The target was a glutathione S-transferase from Alphaproteobacteria, or possibly one domain of it, with the sequence: MIKLYDTELSGNAYKVRLMLALLGLKYERASLDLKAGQQKNPDYLAKNPRGQVPFLEDGAFLVRDSSAILLYLALKYGNGKWYPKDIEGQAEVQQWLATATGDIAEGMARARAIALFNRPGDKAAAVKLAHDTLALMQTRLKQREWLATGEPTIADVACYPYAALSPQGGISLANAPAVVAWMRRIEKLPGYVGMPGLPAQA

The starting design was a 79-residue minibinder with the sequence: SKEELEKKFKKKYERFKGYPLQVIGVMILGLPDEELRRKLYEAIIEERIKKEPPEEIEYALKVIKIVEKAAKEAEEALQ

The predicted pose of the binder on its target:
């Protein structure tokens, strides 16, 4: 039995919900009330010392960090899809996973956190990084349907949420038509589910 | 149906009402059902206008407009 600990508005947790849905996997969802401090409960911290979401249980196996969870799900349940077998393809996936946890997080996700949740931070720096990252993605996607390989991979799942949510941080997508086309392509994948603030919230 | 709409409304209202107004606005914009969006907007605006400072209401409207504009620009970029 797969169990996912998450919150509704976390883009990192949504990466995992999206992956589970695209894989057609049933799972138990344990939404934590972070305002009530549920991520600090002793039972949760015993499983996940960082006390963060997302966090996944699959039987006795425990894994934290959205990128690690995506890799685990793709390798175990992907049936040879979502993660390539060749070394070059794996390197391509890894560079975009690093982009998702680096530039996307510090740019797009941070700009959203400042604008939407009034978090402290340097919004101008986050917005600049978000636009630089969008330009990088635009250049890549002008000649490719997917970020890493010729097929969808966990690179696309990892990068999609905060890129698609980035307008909530004041990031215009007007100059990134290939990125928008890529988002629509992901949204048409069988099993796609959204989150609050994204289309198709089935 | 009318009963399904009311059930969805109550569930979303209880889940959303505790967040900052701009967050609620963005969550409502993402819902596919236009009538559900309208009911939530009206219920939350009536409740929150009575107790929110005007500057927080103005900020929330600004965020919502930015998100609506960005969504239109993204769709136009595909043209």
């Amino acid at each position: 039995m797969i169990k996912l600990y998450d919150t509704e508005l976390s883009g990192n947790a949504y990466k995992v919900r999206l992956m589970l849905a695209l894989l057609g996997l049933k799972y138990e969802r344990a939404s934590l009330d972070l305002k009530a401090g549920q991520q600090k409960n002793p039972d949760y911290l015993a499983k996940n010392p960082r006390g963060q979401v997302p966090f996944l249980e699959d039987g006795a196996f425990l894994v934290r960090d959205s990128s690690a969870i995506l890799l685990y799900l793709a390798l175990k349940y992907g049936n040879g899809k979502w993660y390539p077998k060749d070394i070059e393809g794996q390197a391509e996936v890894q560079q975009w996973l690093a982009t998702a946890t680096g530039d996307i997080a510090e740019g797009m996700a941070r700009a959203r956190a400042i604008a939407l949740f009034n978090r402290p931070g340097d919004k101008a720096a986050a917005v600049k990084l978000a636009h630089d990252t969008l330009a990088l993605m635009q250049t890549r996607l002008k000649q490719r349907e997917w970020l890493a390989t010729g097929e969808p991979t966990i690179a696309d799942v990892a990068c999609y949420p905060y890129a698609a949510l980035s307008p909530q941080g004041g990031i215009s997508l007007a100059n990134a038509p290939a990125v928008v086309a890529w988002m629509r392509r992901i949204e048409k994948l069988p099993g796609y589910v959204g989150m609050p603030g994204l289309p198709a919230q089935a | 149906s009318k009963e399904e709409l009311e059930k969805k409304f109550k569930k979303k209202y209880e889940r959303f009402k505790g967040y900052p107004l701009q967050v609620i606005g963005v969550m409502i914009l993402g819902l596919p059902d236009e009538e559900l969006r309208r009911k939530l907007y009206e219920a939350i605006i009536e409740e929150r206008i009575k107790k929110e400072p005007p500057e927080e209401i103005e900020y929330a409207l600004k965020v919502i407009k930015i998100v609506e504009k960005a969504a239109k620009e993204a769709e136009e970029a595909l043209q």

The binder met the target mainly through two helices. Its helix 2 lay against target L116, F117, Q168 and P196, while its helix 4 ran from target P167 past S172 and A174 to a helix bearing V180, A181 and R184. Binder R15 and Y19 reached the target loop containing E8 and L9. All structures and changes in binding described here were computational predictions, and none was observed experimentally. Each trial mutated the incumbent, the best design up to that point, and was compared with it.

Trial 1 changed V to I at position 23 and E to K at position 73, and was expected to reduce affinity. In helix 2, V23 had rested against target L116 and F117; in helix 4, E73 had hydrogen-bonded to target S172 and touched A174. The variant could not be placed reliably on the target. Isoleucine may have crowded a snug site, or lysine may have been a poor substitute for a hydrogen-bond acceptor.

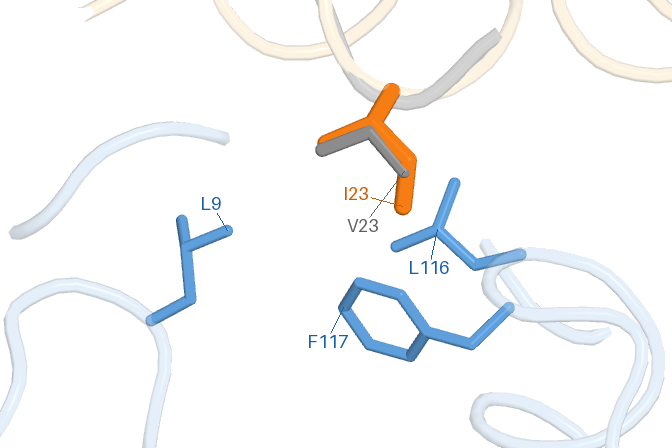
V to I at position 23, laid onto the incumbent's pose near target L9, L116 and F117, with the old side chain gray, the new one orange and target residues blue. Here and below, any dashes link polar atoms that lie close in one sampled model; a bond that most other predictions lack is treated as absent in the text.

In trial 2, K to W at position 12 improved the modelled interface, and the variant became the incumbent. Neither side chain at this helix 1 position made lasting contact with the target. Elsewhere, binder A74 lost touch with target L173, and binder A77 with target A174. The contacts therefore did not explain the gain.

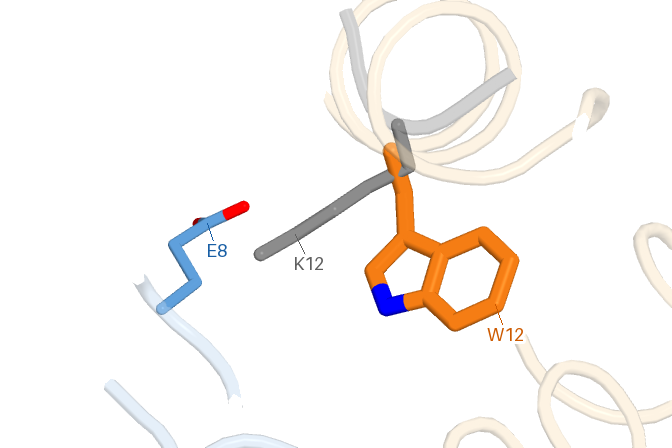
K to W at position 12, with target E8.

Trial 3 combined Q to F at position 22 with V to F at position 26, and the modelled interface deteriorated sharply. Both original helix 2 residues had leaned on target L116, with Q22 also hydrogen-bonding to its backbone and V26 reaching target Q168. No dependable pose emerged. Phenylalanine cannot make that hydrogen bond, and two aromatic rings may have been too bulky for this surface.

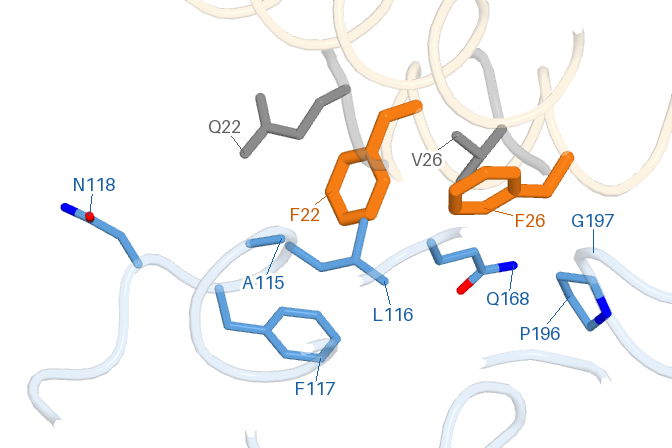
Q to F at position 22 and V to F at position 26, with target residues including L116, F117 and Q168.

V to I at position 23 returned in trial 4, alongside L to A at position 78, and the pair was expected to hurt badly. Near the end of helix 4, L78 had covered target V180, A181 and R184, a spread that a methyl group could hardly match. The binder's placement became uncertain. Both variants containing I23 had now lost, although neither tested it alone.

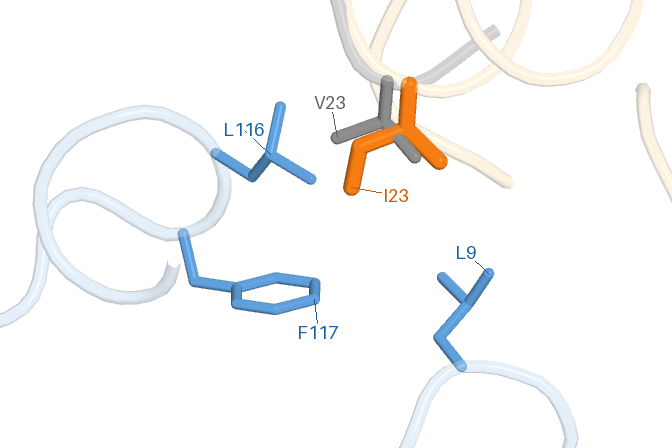
V to I at position 23, with target L9, L116 and F117.

Trial 5, with V to G at position 26 and E to R at position 73, was expected to reduce affinity greatly. The model found no convincing complex. Glycine removed the side chain that had met target L116 and Q168, and it also tends to destabilize helices. Arginine, like lysine before it, replaced the acidic partner of target S172 with a long, positive side chain. Either mutation could have been responsible.

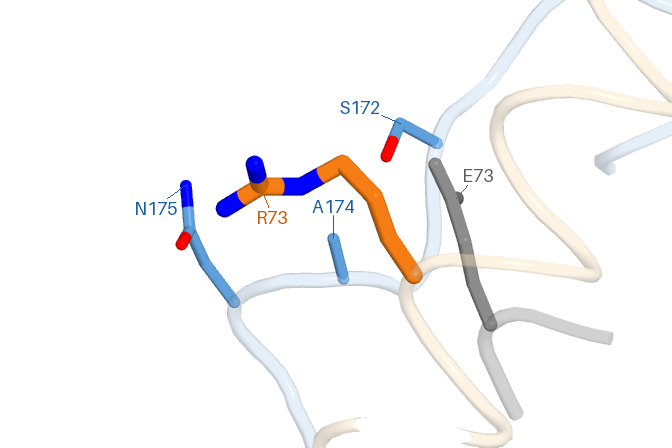
E to R at position 73, with target S172, A174 and N175.

With G to I at position 30, in trial 6, the modelled interface deteriorated severely. This glycine in helix 2 had only grazed the target stretch from G197 to A200, and the isoleucine variant had no well-defined pose. As the sole mutation, it suggested that the gap there could not hold a large, branched side chain.

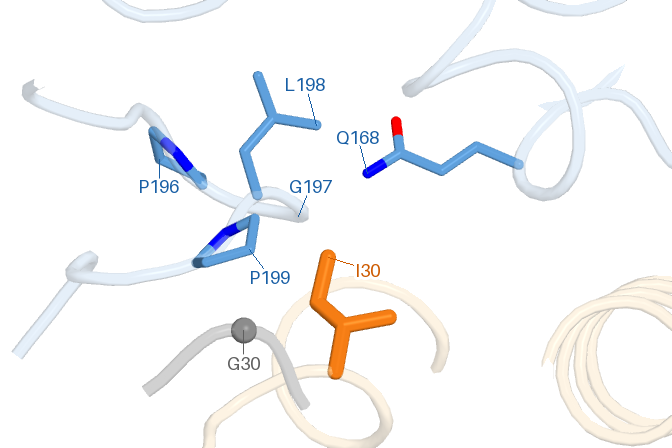
G to I at position 30, with target Q168 and P196 to P199.

Trial 7 made A to E at position 70 and L to A at position 78, which together were expected to hurt considerably. A70, in helix 4, had sat against target P167, whose nonpolar ring offers a carboxylate no partner. Shortening L78 again presumably uncovered target V180 and A181. Without a trustworthy pose, neither explanation could be checked.

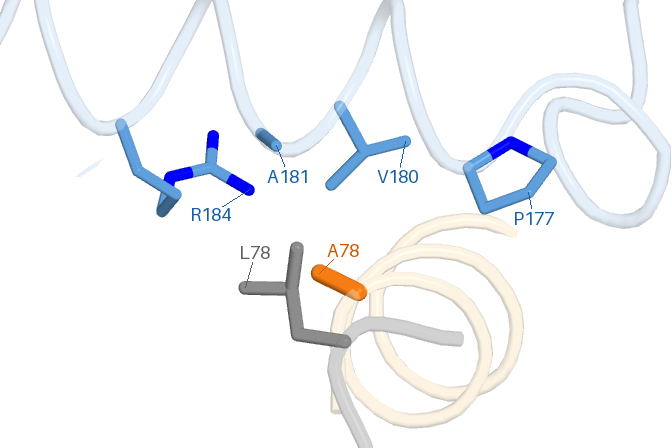
L to A at position 78, with target P177, V180, A181 and R184.

The mutations of trial 8, G to A at position 30 and A to S at position 70, were expected to enhance affinity, and both were carried forward. A30 settled against target G197 and L198, which glycine had merely brushed, while S70 preserved the contact with target P167. A methyl group plausibly filled a space too tight for isoleucine, and alanine also suits a helix better than glycine does. Its contribution was not separated from that of the serine, however.

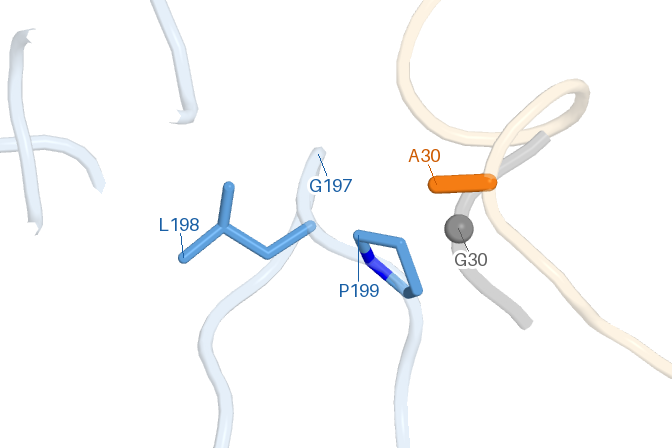
G to A at position 30, with target G197, L198 and P199.

In trial 9, A to M at position 77 and L to Y at position 78 were expected to weaken binding substantially. A77 had lain against target P177, and L78 against target V180, A181 and R184. The variant lacked a reliable binding position, perhaps because enlarging both residues pushed the end of helix 4 away from the target.

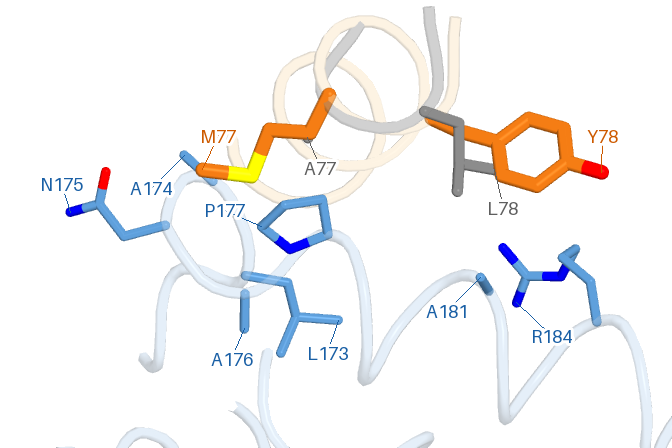
A to M at position 77 and L to Y at position 78, laid onto the incumbent's pose near target P177, A181 and R184.

Trial 10 paired F to Y at position 16 with Q to F at position 22, and the modelled interface deteriorated markedly. F16, in helix 1, had contacted target E8 and P196, and tyrosine added a polar hydroxyl to its ring. F22 once more removed the amide that had bonded to the backbone of target L116. The pose was too uncertain to show which mattered.

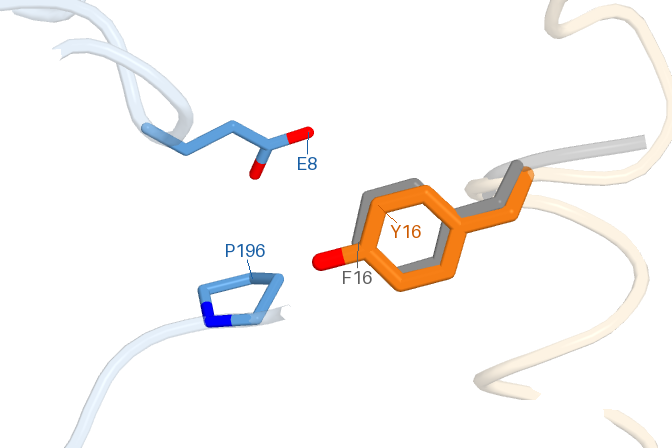
F to Y at position 16, laid onto the incumbent's pose near target E8 and P196.

I to E at position 66 and E to D at position 73, tested in trial 11, were expected to help and entered the incumbent. In helix 4, I66 had skimmed target P167 and G170, whereas E66 skimmed only G170. D73 stayed against target A174 but lacked the hydrogen bond to S172, and binder L78 lost its contact with target R184. These losses did not account for the improvement, though a charged residue may have suited the loosely covered position 66 better than a hydrophobic one.

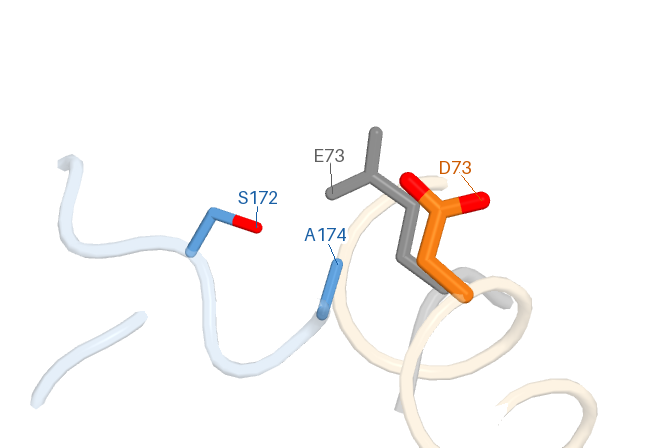
E to D at position 73, with target S172 and A174.

Trial 12 combined F to Y at position 16 with A to E at position 74, and a large reduction in affinity was expected. Y16 hydrogen-bonded to target E8 but gave up the packing that F16 had made against E8 and P196. In helix 4, A74 had touched only target V180; E74 also reached L173 and formed a salt bridge with R184, which binder L78 contacted again. New polar contacts thus did not guarantee a better predicted interface.

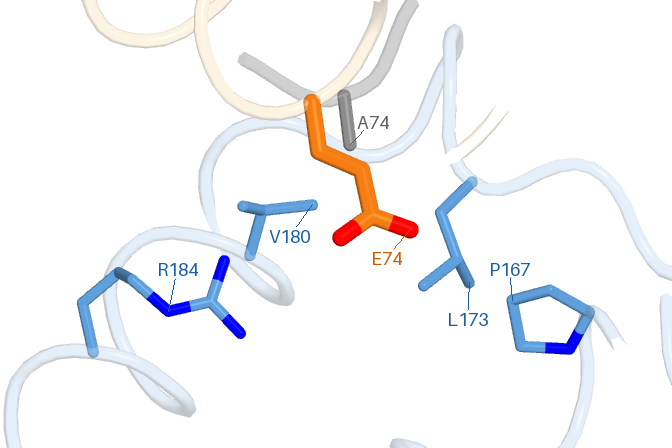
A to E at position 74, with target P167, L173, V180 and R184.

In trial 13, A to L at position 71 accompanied A to E at position 74; the modelled interface improved, and both were retained. A71 had made no persistent contact, but L71 extended from helix 4 to target P167. E74 laid its nonpolar stem along target L173, V180 and M183, with its carboxylate paired to R184. Elsewhere, binder Y19 gained a hydrogen bond to target E8 as binder F16 lost contact with that residue, and binder E66 met target G170 and formed a salt bridge with K123. Neither mutation could be credited alone, but the success of a variant containing E74 cast suspicion on Y16 in trial 12.

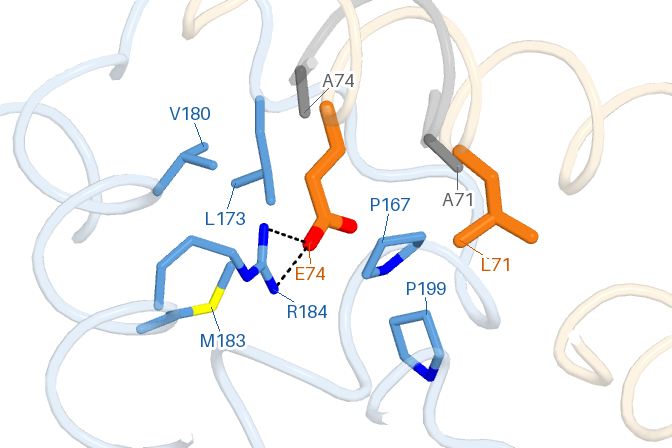
A to L at position 71 and A to E at position 74, with target residues including P167, L173, V180, M183 and R184.

Trial 14 made F to Y at position 16 on its own, and this was expected to hurt greatly. The ring left target P196 to lie against and hydrogen-bond with E8. Binder Y19 lost its own bond to E8, and binder E66 lost its contacts with target K123 and G170. All three variants containing Y16 had fared poorly, and both with a defined pose lacked its contact with P196, suggesting that the hydroxyl drew the ring away from a more useful nonpolar partner.

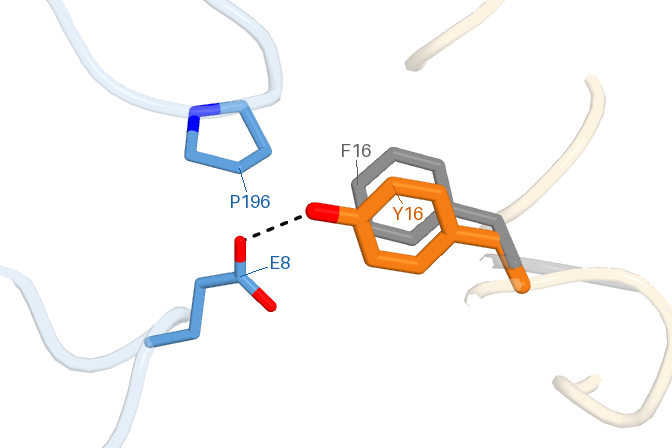
F to Y at position 16, with target E8 and P196.

L to I at position 31, in trial 15, was expected to reduce affinity. Neither residue at this loop position engaged the target consistently, and binder R15 and F16 even gained packing against target E8. The contacts left the loss unexplained; branching closer to the backbone may have disturbed the binder's loop.

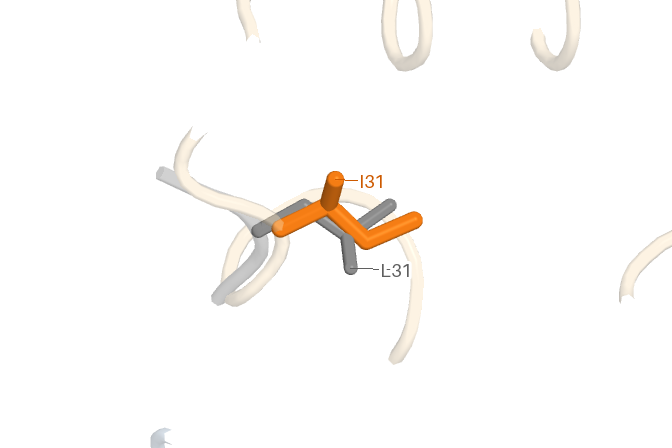
L to I at position 31, with no target residue close enough to be drawn.

The best design overall was that of trial 13, which carried W12, A30, E66, S70, L71, D73 and E74. Its interface was confidently predicted and was expected to be far better than the starting one. Its sequence was: SKEELEKKFKKWYERFKGYPLQVIGVMILALPDEELRRKLYEAIIEERIKKEPPEEIEYALKVIKEVEKSLKDEEEALQ

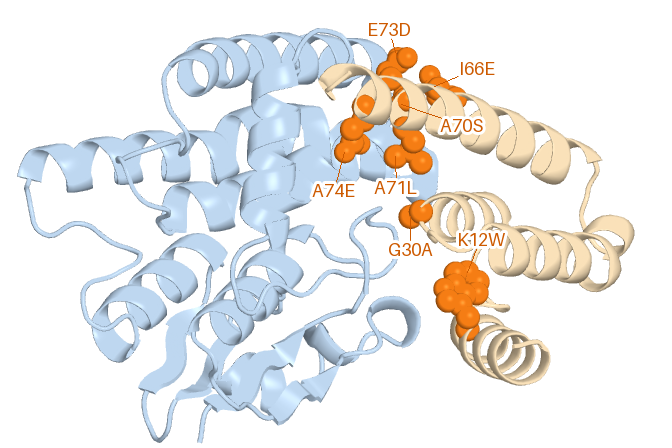
The whole final complex, with the target pale blue, the binder pale orange and the side chains that differ from the start as orange spheres.

The predictions favored closely fitted side chains along helix 2 of the binder. Q22 and, from helix 4, Y59 hydrogen-bonded to the backbone of target L116 and A115, respectively. Compact V23 and V26 covered target L116, M27 spanned target L9 and P196, and position 30 suited a residue as small as alanine. Nearby, binder F16 supplied a nonpolar ring for target P196, leaving target E8 to binder R15 and Y19.

Along helix 4, the favored design surrounded target P167 with V67, a small S70 and L71, and set A77 and L78 against the target helix running from P177 to R184. Its acidic residues faced complementary groups: E66 paired with target K123, E74 with target R184, and D73 hydrogen-bonded to target S172 in the final complex. The clearest mutations to avoid, each tested alone, were tyrosine at 16, isoleucine at 30 and, less severely, isoleucine at 31. Evidence from paired mutations alone also argued against phenylalanine at 22, isoleucine at 23, phenylalanine or glycine at 26, glutamate at 70, a positive charge at 73, methionine at 77, and alanine or tyrosine at 78.